# Recognizing a helical face of phosphoribosyl-ATP pyrophosphohydrolase

A helical surface that mixes hydrocarbon with charge poses a double problem: a partner must cover the nonpolar groups without stranding the charged ones away from water. This site on phosphoribosyl-ATP pyrophosphohydrolase from Bacillales is such a surface, with glycines and hydrophobic side chains lying among lysines and glutamates.

Target sequence: MNLTELTEQIEQWAKERNLDTADPNKQMLKLGEEFGELCQGMAKDNMDQVIDSIGDMFVVMTILSRQLGINIECCVLDAYNEIKDRKGKMVNGVFVKESDLA

Starting minibinder, 75 residues: DVNIQGLRQAELDFNKALYAQLKSAGDKEEVLAVIKDYVDALEENPNISREKFIELADDFLDDFKEATKGYDTAQ

Co-folded model of the target and the binder:
């Protein structure tokens, strides 16, 4: 199953539960909880917790986007368009854009 | 290698912003208090150890899950 299909299934799952019309401020709370789970997982070196937290954050953001009338794939496209032509290279494991290399 | 001070700062930045947003929206005082207590605990520990960070995070997550029990939110 590709990411587009997963996104559609998450949105349908939320719609069946009326989560797509719920209060986005409450969904922000859930995002905060999952970020806390990610930070704790990282501190513990618990990769199962890290993997679960990353997945859960994607689910939360997908539903939050629907609550705000936003398409999450459009959000991701806009973010990618900002970076897709950014030039640079890896320096010590970090991507450094070309303007920062000189 | 995990940067514990970086994780502390990320949690501070995120939860301060979350607190301000939710206070403005009129969320439950119980939920607001849980977030504020976590922020306060992190601020009181500027050179936090890995073990103390995990402890504070665990206490926060337990209290937060209880305070938001029954909210109609996504998993």
């Amino acid at each position: 199953m590709n990411l587009t299909e997963l996104t559609e299934q998450i949105e349908q799952w939320a719609k069946e539960r009326n989560l797509d019309t719920a209060d986005p401020n409450k969904q922000m709370l859930k995002l905060g909880e999952e970020f806390g789970e990610l930070c704790q997982g990282m501190a513990k070196d618990n990769m199962d917790q890290v993997i679960d937290s990353i997945g859960d954050m994607f689910v939360v953001m997908t539903i939050l986007s629907r609550q705000l009338g936003i398409n999450i794939e459009c959000c991701v496209l806009d973010a990618y368009n900002e970076i897709k032509d950014r030039k640079g290279k890896m320096v010590n494991g970090v991507f450094v854009k070309e303007s920062d290399l000189a | 290698d995990v940067n514990i001070q970086g994780l502390r700062q990320a949690e501070l930045d995120f939860n301060k912003a979350l607190y301000a947003q939710l206070k403005s929206a009129g969320d439950k005082e119980e939920v607001l208090a849980v977030i504020k207590d976590y922020v306060d605990a992190l601020e009181e520990n500027p050179n936090i150890s890995r073990e103390k960070f995990i402890e504070l995070a665990d206490d926060f997550l337990d209290d937060f899950k209880e305070a938001t029990k029954g909210y109609d939110t996504a998993q």

All structures and binding outcomes here come from computation, and none has been measured. Each trial mutates the incumbent, the best binder so far, so mutated positions always belong to the binder.

## Trial 1: F14N/L61E/A74Q

F14, in helix 1, packs against target L31, G32 and F35, and L61, in helix 3, against target G36, E37 and Q40. A74, in the tail, only grazes the surface. In this binder, the three mutations together leave predicted binding about the same.

N14 retains only target F35, E61 approaches the like charges of target E33 and E37, and Q74 meets target K30. New bonds from binder D58 to target Q40 and K44 may offset the apparent costs. The starting design stays.

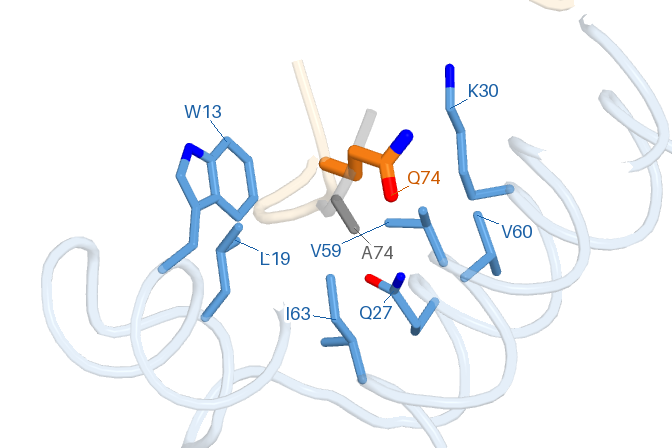
A74Q near target W13, L19, Q27 and K30, with the old side chain gray, the new one orange and target residues blue. Only one of the repeated predictions is pictured each time, with dashes for its possible hydrogen bonds; only those that persist from model to model count as bonds in the text.

## Trial 2: L18W

L18, in helix 1, rests on target M28. Should L18W be made, recognition of the target is predicted to deteriorate sharply.

The variant cannot be placed reliably on the target and is dropped. The indole ring is probably too large for the space that leucine fills.

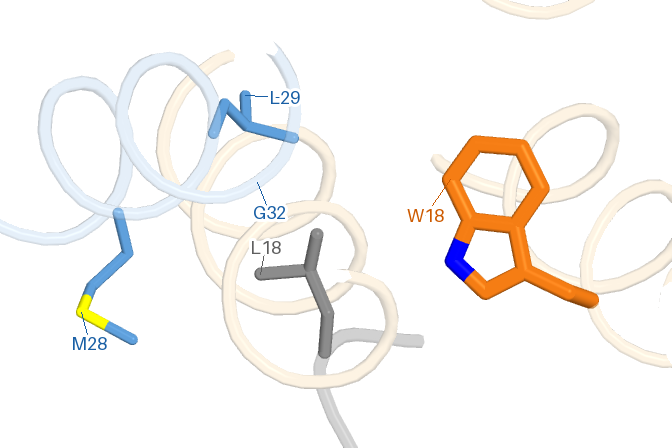
L18W laid onto the earlier design's pose, beside target M28, L29 and G32.

## Trial 3: L61K/A74T/Q75W

L61 covers target G36, E37 and Q40, while A74 and Q75 make only glancing contact. Against the target, this variant is predicted to perform on par with the incumbent, which stays.

W75 spreads across target W13, K30, D56, V59 and V60, while T74 remains peripheral. K61 hydrogen-bonds to target Q40 but nears the positive target K44. Added burial and repulsion may cancel, although neither is tested alone.

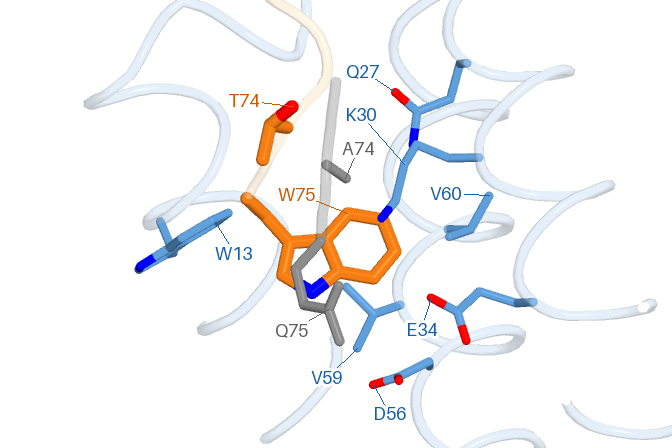
Q75W and A74T with target W13, K30, D56, V59 and V60.

## Trial 4: D72P

D72, in the loop after helix 3, brushes target L19 and A22. In this binder, D72P greatly boosts predicted binding and is carried forward.

P72 settles against target A22, and binder L61 gains contact with target E33. Proline offers a nonpolar ring and restricts the backbone, which may lower the cost of ordering this loop.

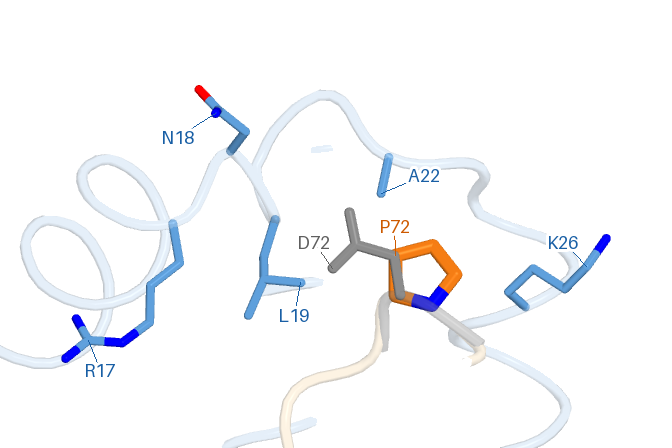
D72P beside target N18, L19, A22 and K26.

## Trial 5: A57V

A57, in helix 3, touches target Q40. Should A57V be made, recognition is expected to improve, and the mutation joins the incumbent.

V57 keeps the same partner. Binder D58 gains a salt bridge to target K44, while binder R50 loses its hydrogen bond to that residue's backbone. Valine plausibly fills the space between the helices more completely.

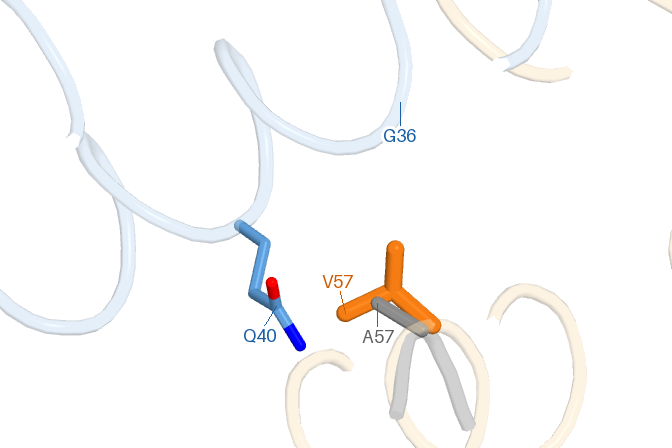
A57V opposite target G36 and Q40.

## Trial 6: E11I

E11, in helix 1, lies against target C39. The E11I variant is predicted to perform far worse than the incumbent and is set aside.

I11 touches target F35 as well as C39, but binder L7 loses target M42, and binder L61 loses target G36 and Q40. Branching close to the backbone may disturb the seating of both helices.

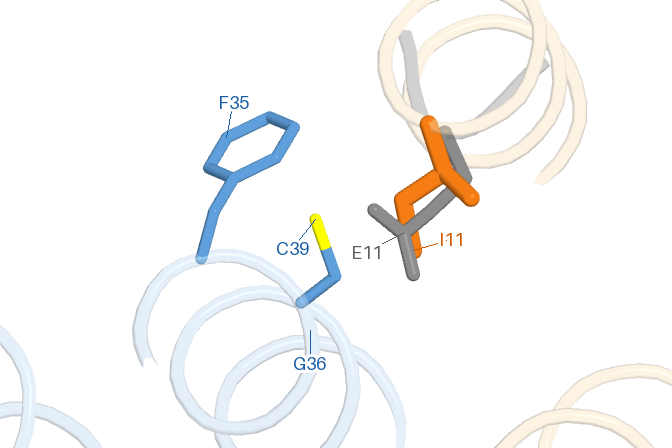
E11I with target F35, G36 and C39.

## Trial 7: V2A

V2, in the N-terminal loop, contacts target M42. In this binder, V2A does not appreciably alter predicted binding, and valine stays.

Alanine finds no lasting partner, while binder R50 gains a salt bridge to target D45. The terminal contact appears dispensable.

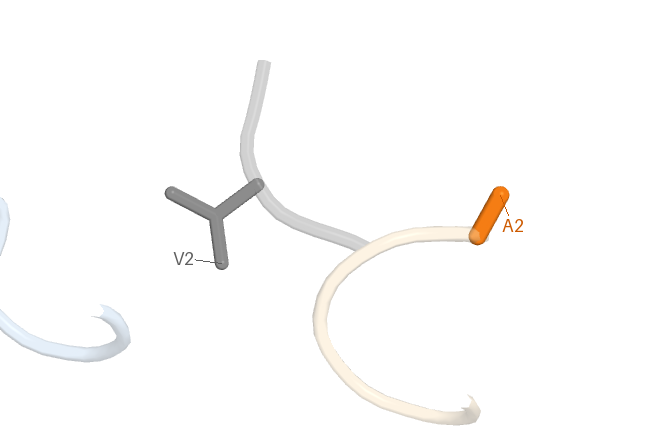
V2A, with the old binder laid onto the new pose and no target residue near enough to draw.

## Trial 8: E11Q

This mutation removes the charge from E11, the neighbor of target C39. Should it be made, modelled recognition will continue essentially unaltered, so the incumbent stands.

Q11 preserves the contact, although binder F14 loses target L31. Glutamine resembles glutamate in shape, suggesting that the negative charge contributes little.

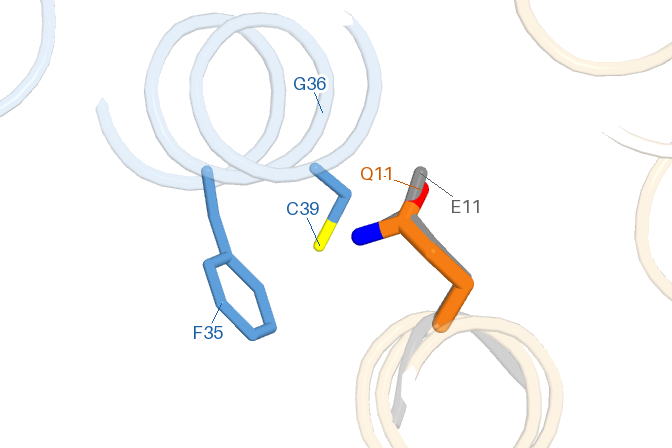
E11Q beside target F35, G36 and C39.

## Trial 9: E11R

E11, still against target C39, now becomes a longer, positive residue. The E11R variant is predicted to perform worse than the incumbent and is not kept.

R11 hydrogen-bonds to the backbone of target G32 and lies along F35, G36 and C39. Yet binder L7 loses target M42, as it does with E11I, and binder F14 loses target L31. Extra contact here seems to come at the neighbors' expense.

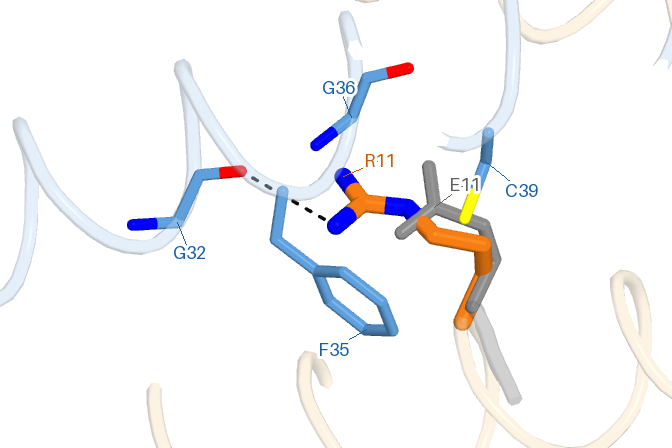
E11R with target G32, F35, G36 and C39.

## Trial 10: E29P

E29, in helix 2, has no persistent contact with the target. In this binder, E29P makes little difference to computed binding and is not adopted.

P29 is equally uninvolved. Proline often disrupts helices, but is probably tolerated this near the start of one.

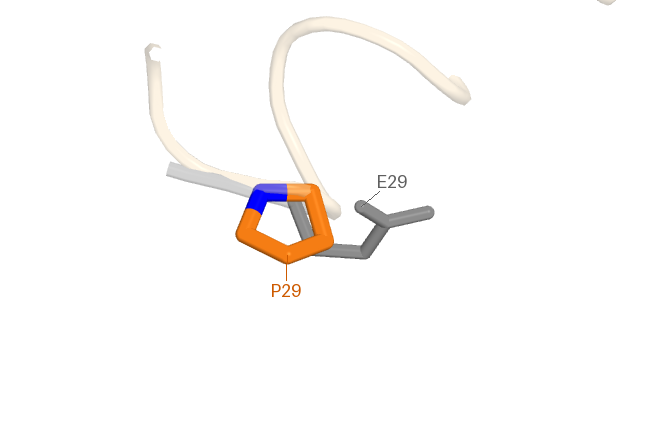
E29P, with no target residue close enough to show.

## Trial 11: D27S

D27, in the loop between helices 1 and 2, forms a salt bridge with target K26. Should D27S be made, recognition is predicted to deteriorate severely, so aspartate stays.

The short, neutral serine holds no steady contact. The lost charge pair likely outweighs new packing by binder E11 on target F35 and binder P72 on target K26.

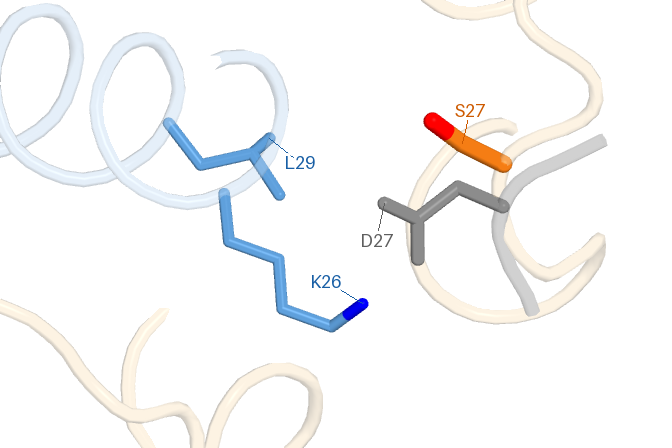
D27S near target K26 and L29.

## Trial 12: E11Q/A17K/L22A

In helix 1, E11 touches target C39, A17 has no regular partner, and L22 meets target N25 and L29. Against the target, the triple variant is predicted to perform better than the incumbent, and it takes over.

Q11 keeps its contact, K17 stays free, and alanine at 22 scarcely reaches target L29. Binder A25, V57 and T73 gain contact with target N25, G36 and Q27, respectively. A smaller residue 22 may permit closer seating, but no single mutation can be credited, and E11Q alone is neutral.

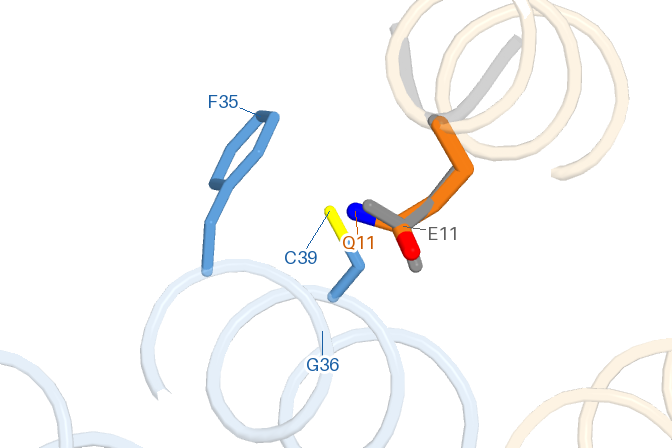
The E11Q mutation with target F35, G36 and C39.

## Trial 13: D27E/P72D/Q75K

D27 pairs with target K26, P72 rests on target A22, and Q75 by now hydrogen-bonds to target D56. In this binder, the combination leaves predicted binding much as it is, and the incumbent remains.

E27 preserves the salt bridge and adds contact with target L29, while K75 forms a salt bridge with target D56. D72 only skims the surface. Given proline's earlier benefit, the other mutations may be compensating for its removal.

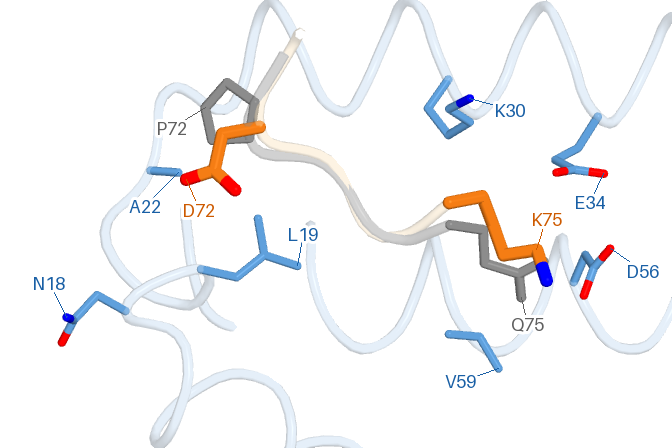
Q75K and P72D with target L19, A22, K30 and D56.

## Trial 14: F64M

F64, in helix 3, lies over target L29 and E33. Should F64M be made, recognition is expected to hold roughly steady, and phenylalanine stays.

M64 keeps only target E33, and binder K65 loses its salt bridge to target E37, while binder I54 gains packing against target Q40. The contacts do not clearly explain why the losses cost so little.

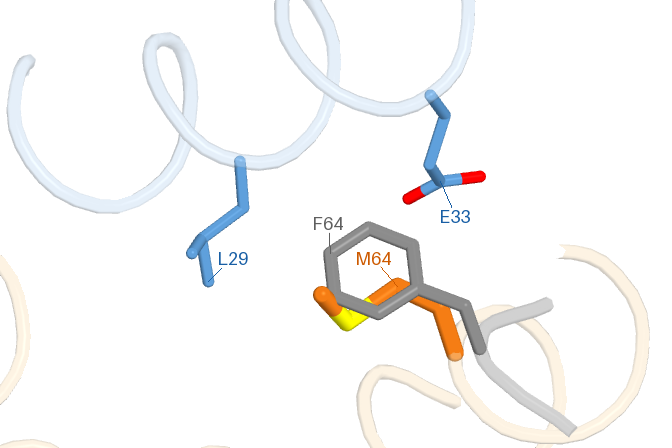
F64M beside target L29 and E33.

## Trial 15: L18I/R50M/K65N

L18 now packs against target M28 and L29. In helix 3, R50 hydrogen-bonds to the backbone of target A43 and K44, and K65 touches target E33 and pairs with target E37. This variant is predicted to perform far worse than the incumbent and is discarded.

I18 retains only target M28, while M50 and N65 lose the polar bonds. Any of these changes could contribute, although the preceding trial suggests that the K65 salt bridge can be spared.

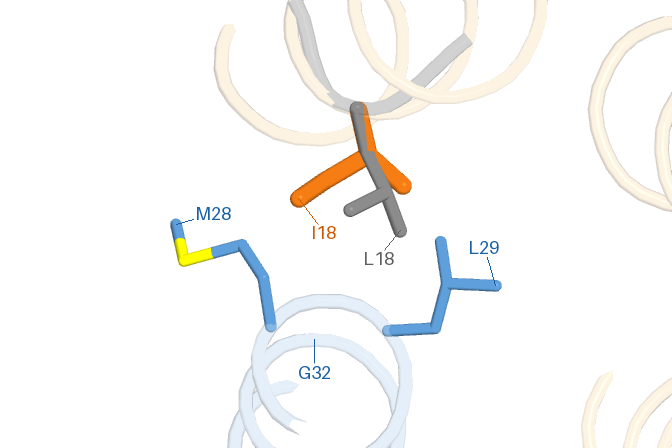
L18I with target M28, L29 and G32.

## Trial 16: F64L

F64, which spans target L29 and E33, gives way to a branched aliphatic residue. In this binder, F64L has little effect on predicted binding and is not retained.

Like methionine, leucine keeps target E33 and releases L29, so an aromatic ring seems unnecessary here.

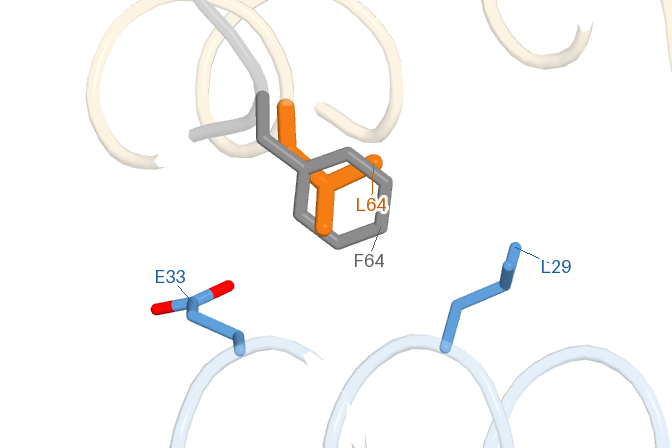
F64L beside target L29 and E33.

## Trial 17: Q21L/V57L/A74Y

Q21, in helix 1, hydrogen-bonds to target N25 and touches M28. V57 covers target G36 and Q40, and A74 is only loosely engaged. Should all three mutations be made, modelled recognition will be about the same, so the incumbent holds.

L21 trades its hydrogen bond for packing, and L57 reaches target C39 as binder F53 loses it. Y74 lies against target W13, V59 and V60, with hydrogen bonds involving target K30 and D56. Gains in the tail may balance the losses, or may simply matter little.

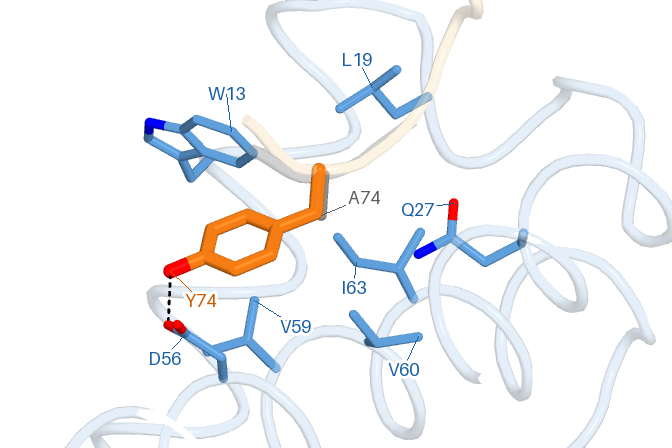
A74Y among target W13, D56, V59 and V60.

## What the site asks of a binder

The best design overall carries E11Q/A17K/L22A/A57V/D72P. Its interface is modelled with confidence, and it is predicted to bind far better than the start.

Final sequence: DVNIQGLRQAQLDFNKKLYAQAKSAGDKEEVLAVIKDYVDALEENPNISREKFIELVDDFLDDFKEATKGYPTAQ

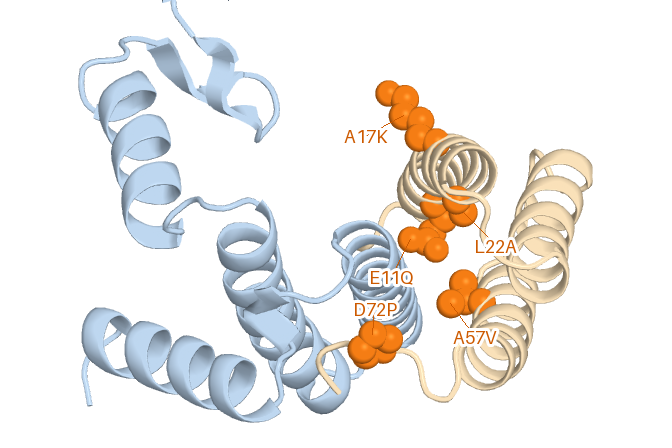
The whole final complex, with the target pale blue, the binder pale orange and side chains that differ from the start as orange spheres.

The predictions favor two binder helices laying nonpolar side chains along the target from M28 to A43: L7, F14 and L18 from one, and F53, I54, V57 and L61 from the other. The clearest preferences are for leucine over tryptophan at binder position 18, valine over alanine at 57, an acid at 27 to meet target K26, and proline at 72 against target A22, though other changes may make up for that proline.

Binder position 11 accepts glutamate or glutamine, and 64 accepts phenylalanine, methionine or leucine. Large aromatics at 74 or 75 add contact without net predicted benefit in the combinations tried. The predictions disfavor isoleucine or arginine at 11, great bulk at 18, loss of the charge at 27, and the combination L18I/R50M/K65N. On this surface they reward a side chain that fits while leaving its neighbors seated.